Interviewer: The target is a PhoD-like phosphatase metallophosphatase domain-containing protein from leotiomyceta: MQPFWNYHGNANPPSEYGVDKTYYTFRYQGVAFFVLDTRRYRSDNAMVDGPEKTMLGATQLAALKEWLTAESDWKVVVSSVPFTRNWRGPDSADSWSGFLWERDSILDIMKQNGGAVILSGDRHEHATTMFPAKAKGDKPVIEFSTSPLNQFYEPFDRFHKEIEETDVSIYSHPWGSSKFGKVTFDTSQAGRLLVHYDLVVDGVKVWEYDWEAQRY

The starting binder is a nanobody: EVQLVESGGGLVQPGGSLRLSCAASGSDFTILFTAWYRQAPGKGRELVAGINSKGLTNYADSVKGRFTISRDNAKNTLYLQMNSLRPEDTAVYYCAFILVDGDLGYAYVYWGQGTLVTVSS

A model of the two together, with the target as the first chain:
Amino acid sequence: MQPFWNYHGNANPPSEYGVDKTYYTFRYQGVAFFVLDTRRYRSDNAMVDGPEKTMLGATQLAALKEWLTAESDWKVVVSSVPFTRNWRGPDSADSWSGFLWERDSILDIMKQNGGAVILSGDRHEHATTMFPAKAKGDKPVIEFSTSPLNQFYEPFDRFHKEIEETDVSIYSHPWGSSKFGKVTFDTSQAGRLLVHYDLVVDGVKVWEYDWEAQRY
Amino acid sequence: EVQLVESGGGLVQPGGSLRLSCAASGSDFTILFTAWYRQAPGKGRELVAGINSKGLTNYADSVKGRFTISRDNAKNTLYLQMNSLRPEDTAVYYCAFILVDGDLGYAYVYWGQGTLVTVSS
């Protein structure tokens, strides 16, 4: 990541994991955020997927897993590439669909502990994906994937057309238009996190979705 | 446990119509999202149409203007009206309900067994 604006006076917090670390956490009004660095520490995209292939690197992965287990506030994981494997474009190996072993280990912890939501982007589309709970007592995880700019014309629908049952597509807006997603977190009721997602395309709200994050 | 019963599939000529139904029964639950997916021979499963808890719908581009999804919340029944059918619509159609068990507060996805739609000359 080359965040010129991150180093010249923007409001991004320093990393509590060290001055040389580019992943970090912060809190805002009862919600805790872990911002991933999916670029600096990863294995080669061409490496065969498996336990040795890592998106985050061992140190960041350990920090994330500890945070997911220990953090008592509602949790948001922020990723610059989508967690969903439903993206099948030419560069899909650059996203979490190229790192499925590690992705699934993270999702398993999120499902076991609950109280977590994923925000992601990078793919010139907007998608909402639910990762179903697989074991009794686990909680599903929702991902809201948004890209604020899409300047390329591509037939995006063919890249999201097929889904896996592990990654249930709720919504996909593949068109290259002026669009953004708005995510609202409501913690006003004790023991509940209500998440509201709005998709705005060309100045018009075209989709919305409500999710209640589960902690227990 | 929640059970989904699908019906309405069959053989139809190009240009014809079919209406699929999917009724959910069982324990108390709250519907979060319901959708039809389809899987053609040799292909992966794809979203055809969905409807969220507020009644907003979305459609695959290939079916827009031809298919209409609807849900009767009193009967917990999901419908897919398929008009102007084409040979490429041939697939096994699966309904899916994403719902919350009322007492446990957990969201699960339930899949129907699938119903075959064949569109042929």

Where does it sit?

Designer: Against target strands carrying M130, I170, Y171, W207 and Y209, bordered by charged residues and a loop spanning P132 to P140. Numbering is sequential along each chain, with no antibody scheme. All structures, and all verdicts on whether binding rises, falls or holds, are computed rather than measured.

Interviewer: How does the opening round, D28S/F33Y/N52R, fare?

Designer: In CDR1, D28 has no lasting contact and F33 rests on target I170. N52, in CDR2, meets target W207 and Y209 and hydrogen-bonds to the E208 backbone. The combination is computed to be strongly unfavorable, leaving no reliable pose. Arginine may crowd the aromatic patch, but its effect isn't isolated.

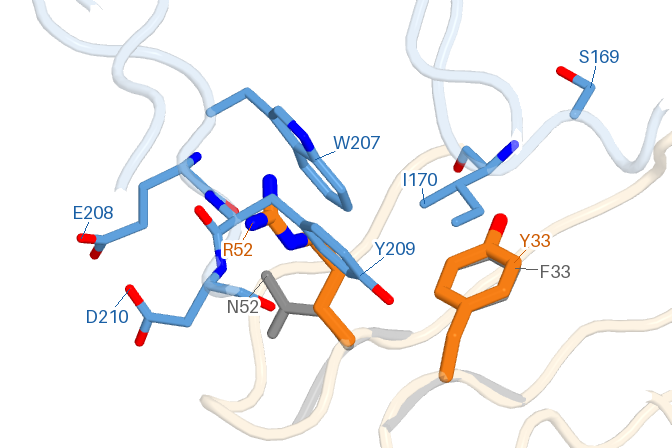
N52R/F33Y overlaid on the starting pose near target I170, W207 and Y209, with old side chains gray, new ones orange and target residues blue. These views use one predicted model apiece and draw its polar contacts as dashes; a bond that most other predictions lack is treated as absent in the text.

Interviewer: What about N52T/Y106F/Y108N?

Designer: N52 has those same contacts. In CDR3, Y106 touches target G137, K139 and Y216, hydrogen-bonding to the Y216 backbone, while Y108 grazes target A133 and G137. This is computed to be favorable and becomes the baseline. T52 keeps the aromatic contacts, F106 meets target Q214, and N108 hydrogen-bonds to the target's A133 backbone. That bond may help offset others that are lost, though the credit is shared.

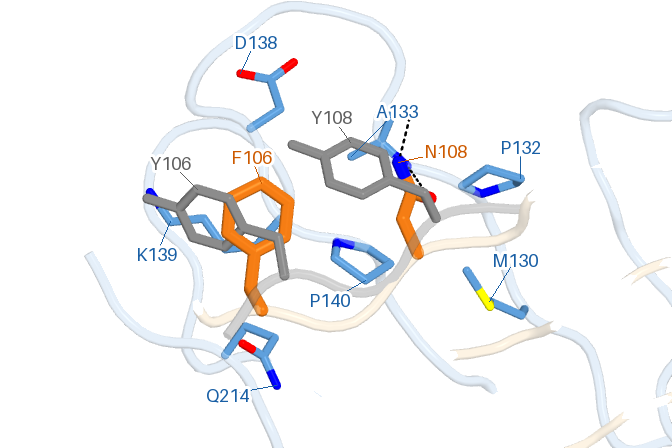
Y106F/Y108N near target A133, P140 and Q214.

Interviewer: And L32Q?

Designer: L32, in CDR1, only brushes target Y209. Glutamine is computed to be favorable and is carried forward. It lightly contacts target Y209, W211 and E212, which explains little; perhaps a polar group suits this rim better.

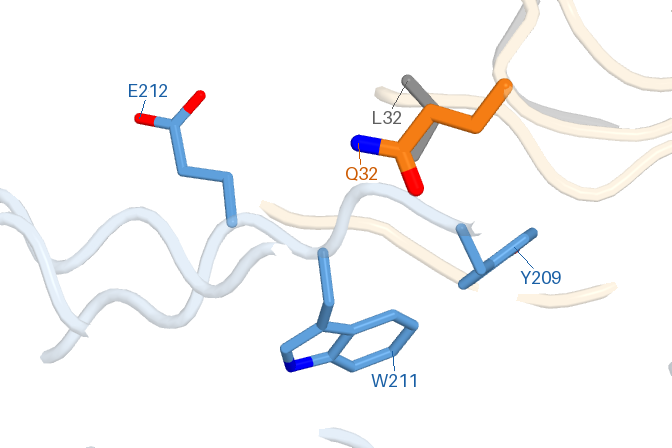
L32Q beside target Y209, W211 and E212.

Interviewer: What does V100R do?

Designer: V100, in CDR3, has no persistent partner. The change is computed to be neutral, so valine stays. R100 forms a salt bridge with target E212, while binder F106 loses target K139. These may cancel, or the charge pair may gain little over contact with water.

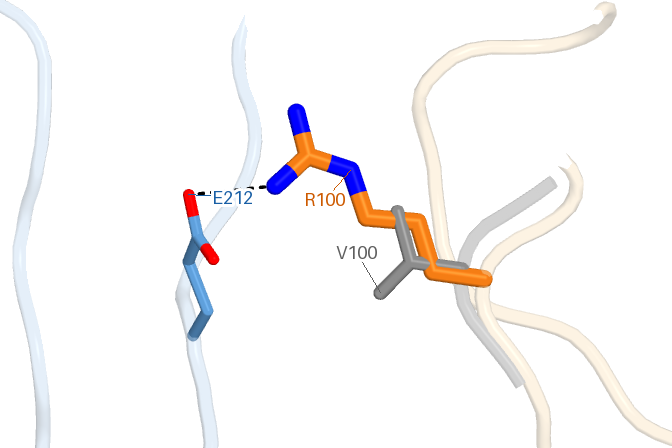
V100R with target E212.

Interviewer: How about Q32R/K54R/L56F?

Designer: Q32 skims the rim. In CDR2, K54 pairs with target D210, and L56 lies against target W207 and E208. Together the changes are computed to be unfavorable and are dropped. Yet R32 bridges to target E212, R54 to target E208 and D210, and F56 adds target V206. Binder V109 loses target M130, so gains at the edge may come at the expense of hydrophobic packing.

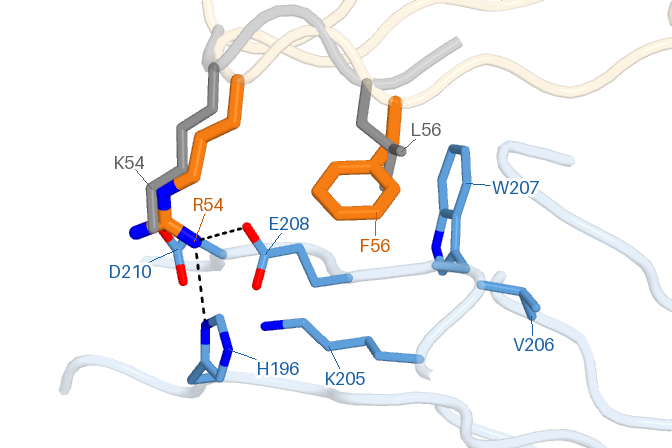
L56F/K54R near target V206, W207, E208 and D210.

Interviewer: And T52R/F106L/N108S?

Designer: T52 touches target W207, F106 covers target D138, K139, P140 and Q214, and N108 holds its backbone bond. This round is computed to be very unfavorable, with no dependable placement. Both variants with R52 lose their pose, which casts suspicion on it, but the CDR3 changes could also matter.

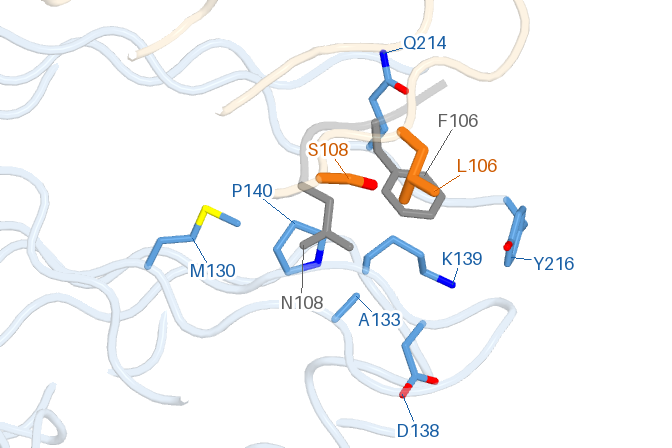
F106L/N108S overlaid on the baseline pose near target A133, K139 and P140.

Interviewer: What happens with G102L?

Designer: G102, in CDR3, makes no sustained contact. Leucine is computed to be unfavorable. It finds no partner either, but the binder shifts: framework R45 loses its backbone bond to target I163, and framework Y37 moves its hydrogen bond from target S169 to I170. Glycine may allow a loop shape that leucine resists.

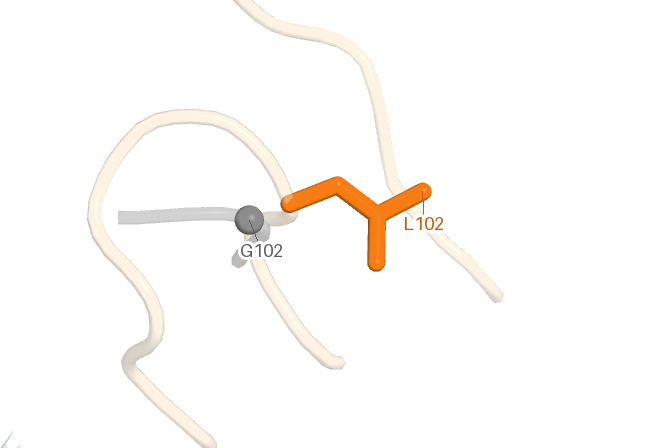
G102L with the old binder overlaid on the new pose and no target residue close enough to draw.

Interviewer: And A107E?

Designer: A107, in CDR3, sits against target W211. The change is computed to be highly unfavorable. Glutamate keeps no stable contact, probably because a larger, charged group fits poorly in this nonpolar spot.

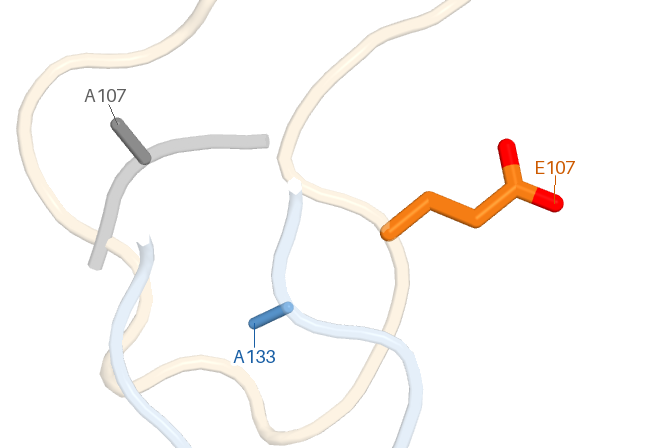
A107E near target A133, with the old binder overlaid on the new pose.

Interviewer: What of F33P/A107E?

Designer: F33 lies on target I170 and Y209, and A107 on target W211. The pair is also computed to be strongly unfavorable, and no trustworthy pose emerges. A107E is damaging alone, so proline's share is unknown.

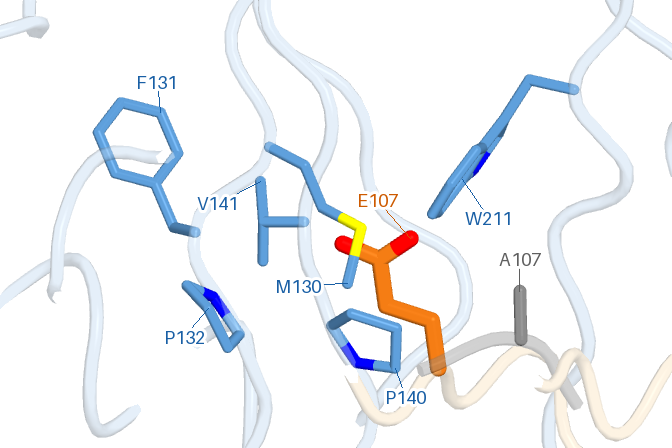
A107E overlaid on the baseline pose near target P132, P140 and W211.

Interviewer: How does L56I/G105T/F106Y compare?

Designer: L56 contacts target W207 and E208, the G105 backbone hydrogen-bonds to target Q214, and F106 covers the target loop and Q214. The result is computed to be about even, so the baseline stands. I56 retains target E208, T105 merely grazes target Q214, and Y106 keeps most of the ring's contacts. These positions appear to have some latitude.

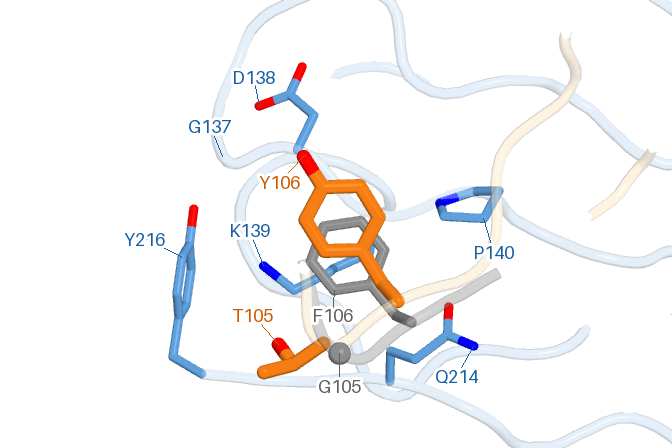
F106Y/G105T near target K139, P140 and Q214.

Interviewer: And Q32L/G105T/N108F?

Designer: Q32 brushes the rim, G105 bonds to target Q214, and N108 to target A133. This set is computed to be sharply unfavorable, with the pose unresolved. It undoes the helpful glutamine and removes the hydrogen-bonding amide at 108; either could contribute.

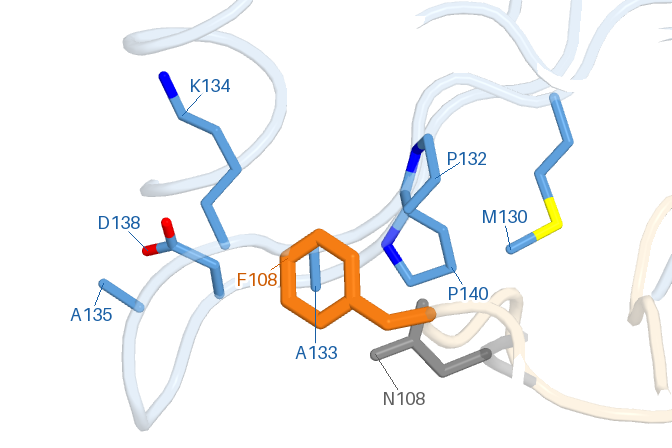
N108F overlaid on the baseline pose near target P132, A133 and A135.

Interviewer: What about F33W/N58R/A107K?

Designer: F33 touches target I170 and Y209, CDR2's N58 touches target Y171 and W207, and A107 touches target W211. Replacing them is computed to be very unfavorable and yields no credible pose. All three side chains grow and two gain charge against hydrophobic surface, so crowding or buried charge is plausible.

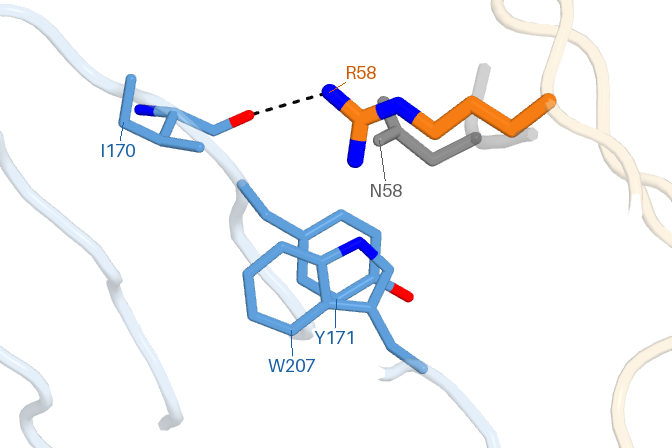
N58R near target I170, Y171 and W207.

Interviewer: And K54R/L104D?

Designer: K54 pairs with target D210, while L104, in CDR3, has no regular partner. This round is computed to be favorable and becomes the baseline. R54 keeps the salt bridge and adds a hydrogen bond to target H196. D104 pairs with target K136, and binder F106 moves onto target A133, A135 and K136. Matching charges on both flanks probably helps, though neither change is tested alone.

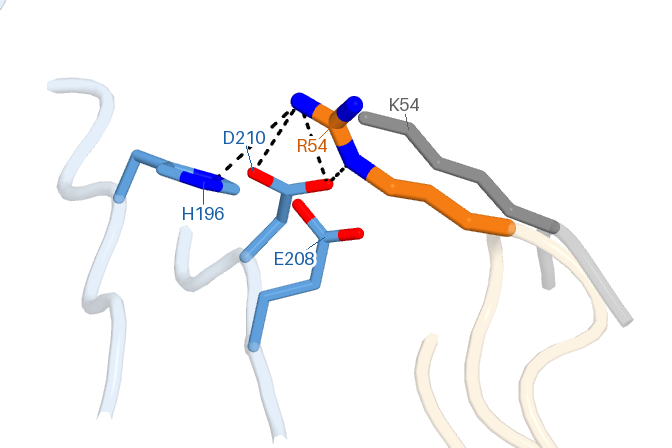
K54R with target H196, E208 and D210.

Interviewer: How does L56F/F106Y/N108S fare?

Designer: L56 rests on target W207, F106 occupies its new site, and N108 bonds to target A133. The combination is computed to be heavily unfavorable. F56 adds target E208, but S108 loses contact, Y106 moves to target G137 and K139, and binder D104 loses its salt bridge. A disrupted hold on the target loop seems the likely cost.

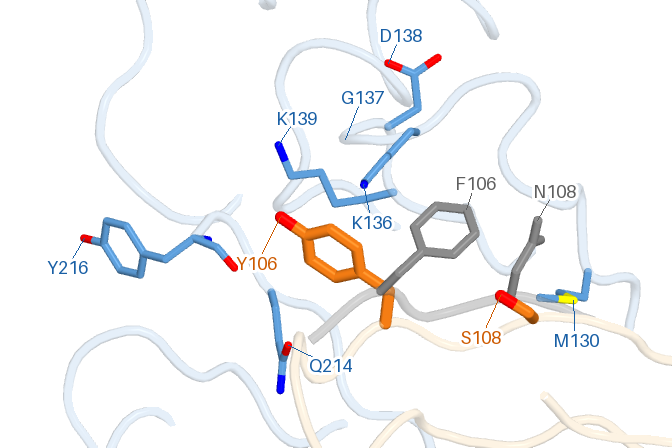
F106Y/N108S near target K136, G137 and K139.

Interviewer: What about Q32R alone?

Designer: Q32 still skims target Y209, W211 and E212. Arginine is computed to be strongly unfavorable, with no reliable placement. Such light contacts don't explain so large an effect, though the earlier variant with R32 also falls behind despite its salt bridge.

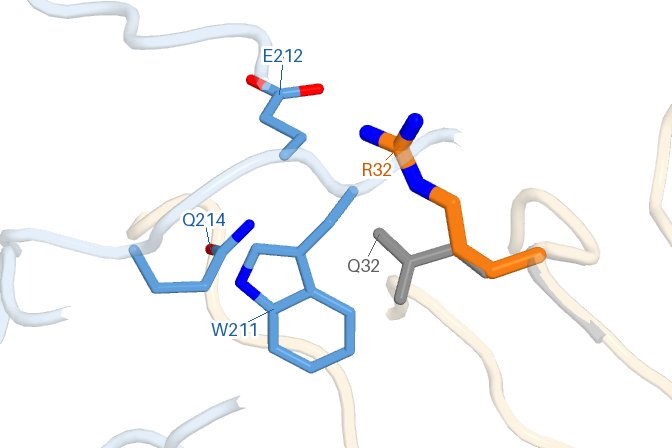
Q32R overlaid on the baseline pose near target W211, E212 and Q214.

Interviewer: And N108V?

Designer: N108 nestles against target A133 and bonds to its backbone. Valine is computed to be highly unfavorable. It makes no lasting contact, binder F106 leaves target A133 and A135, and binder R54 loses target H196. Valine's side chain cannot hydrogen-bond, suggesting that the amide anchors CDR3 and positions its neighbors.

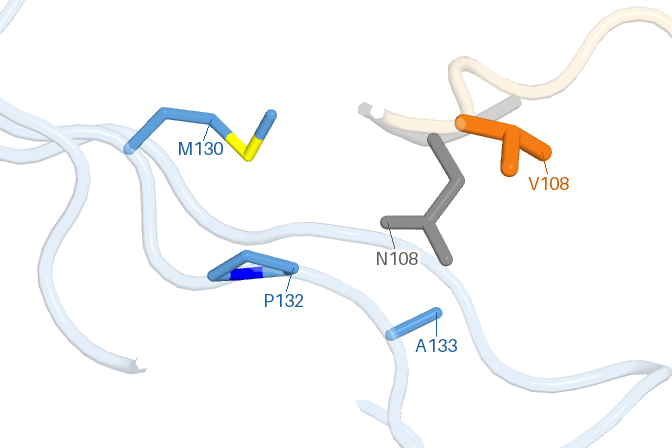
N108V near target M130, P132 and A133.

Interviewer: Which design is best overall?

Designer: The one carrying L32Q/N52T/K54R/L104D/Y106F/Y108N. It is computed to be far more favorable than the start, with a confidently predicted interface.

Its sequence is: EVQLVESGGGLVQPGGSLRLSCAASGSDFTIQFTAWYRQAPGKGRELVAGITSRGLTNYADSVKGRFTISRDNAKNTLYLQMNSLRPEDTAVYYCAFILVDGDDGFANVYWGQGTLVTVSS

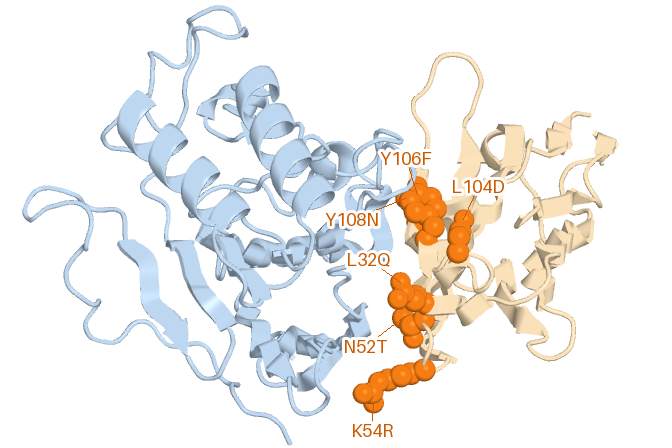
The whole complex, with the target pale blue, the binder pale orange and side chains that differ from the start as orange spheres.

Interviewer: What does this target want from a binder?

Designer: The predictions favor a hydrophobic center, with binder F33, I98 and V109 covering target I170, Y209, M130 and P132. Framework Y37, G44 and R45 add hydrogen bonds, though their importance is untested. In CDR2, the modestly sized T52, L56 and N58 meet the target's aromatic rings.

Single changes give the clearest support for asparagine at binder 108, bonding to the target's A133 backbone, along with small alanine at 107, neutral glutamine at 32 and glycine at 102. Combined changes support an aromatic ring at binder 106, arginine at 54 facing target D210 and H196, and aspartate at 104 facing target K136.

The predictions argue against arginine at binder 32, glutamate at 107 and losing the amide at 108, and less certainly against bulky, charged residues at 52 and 58. An extra salt bridge alone does not ensure better predicted binding.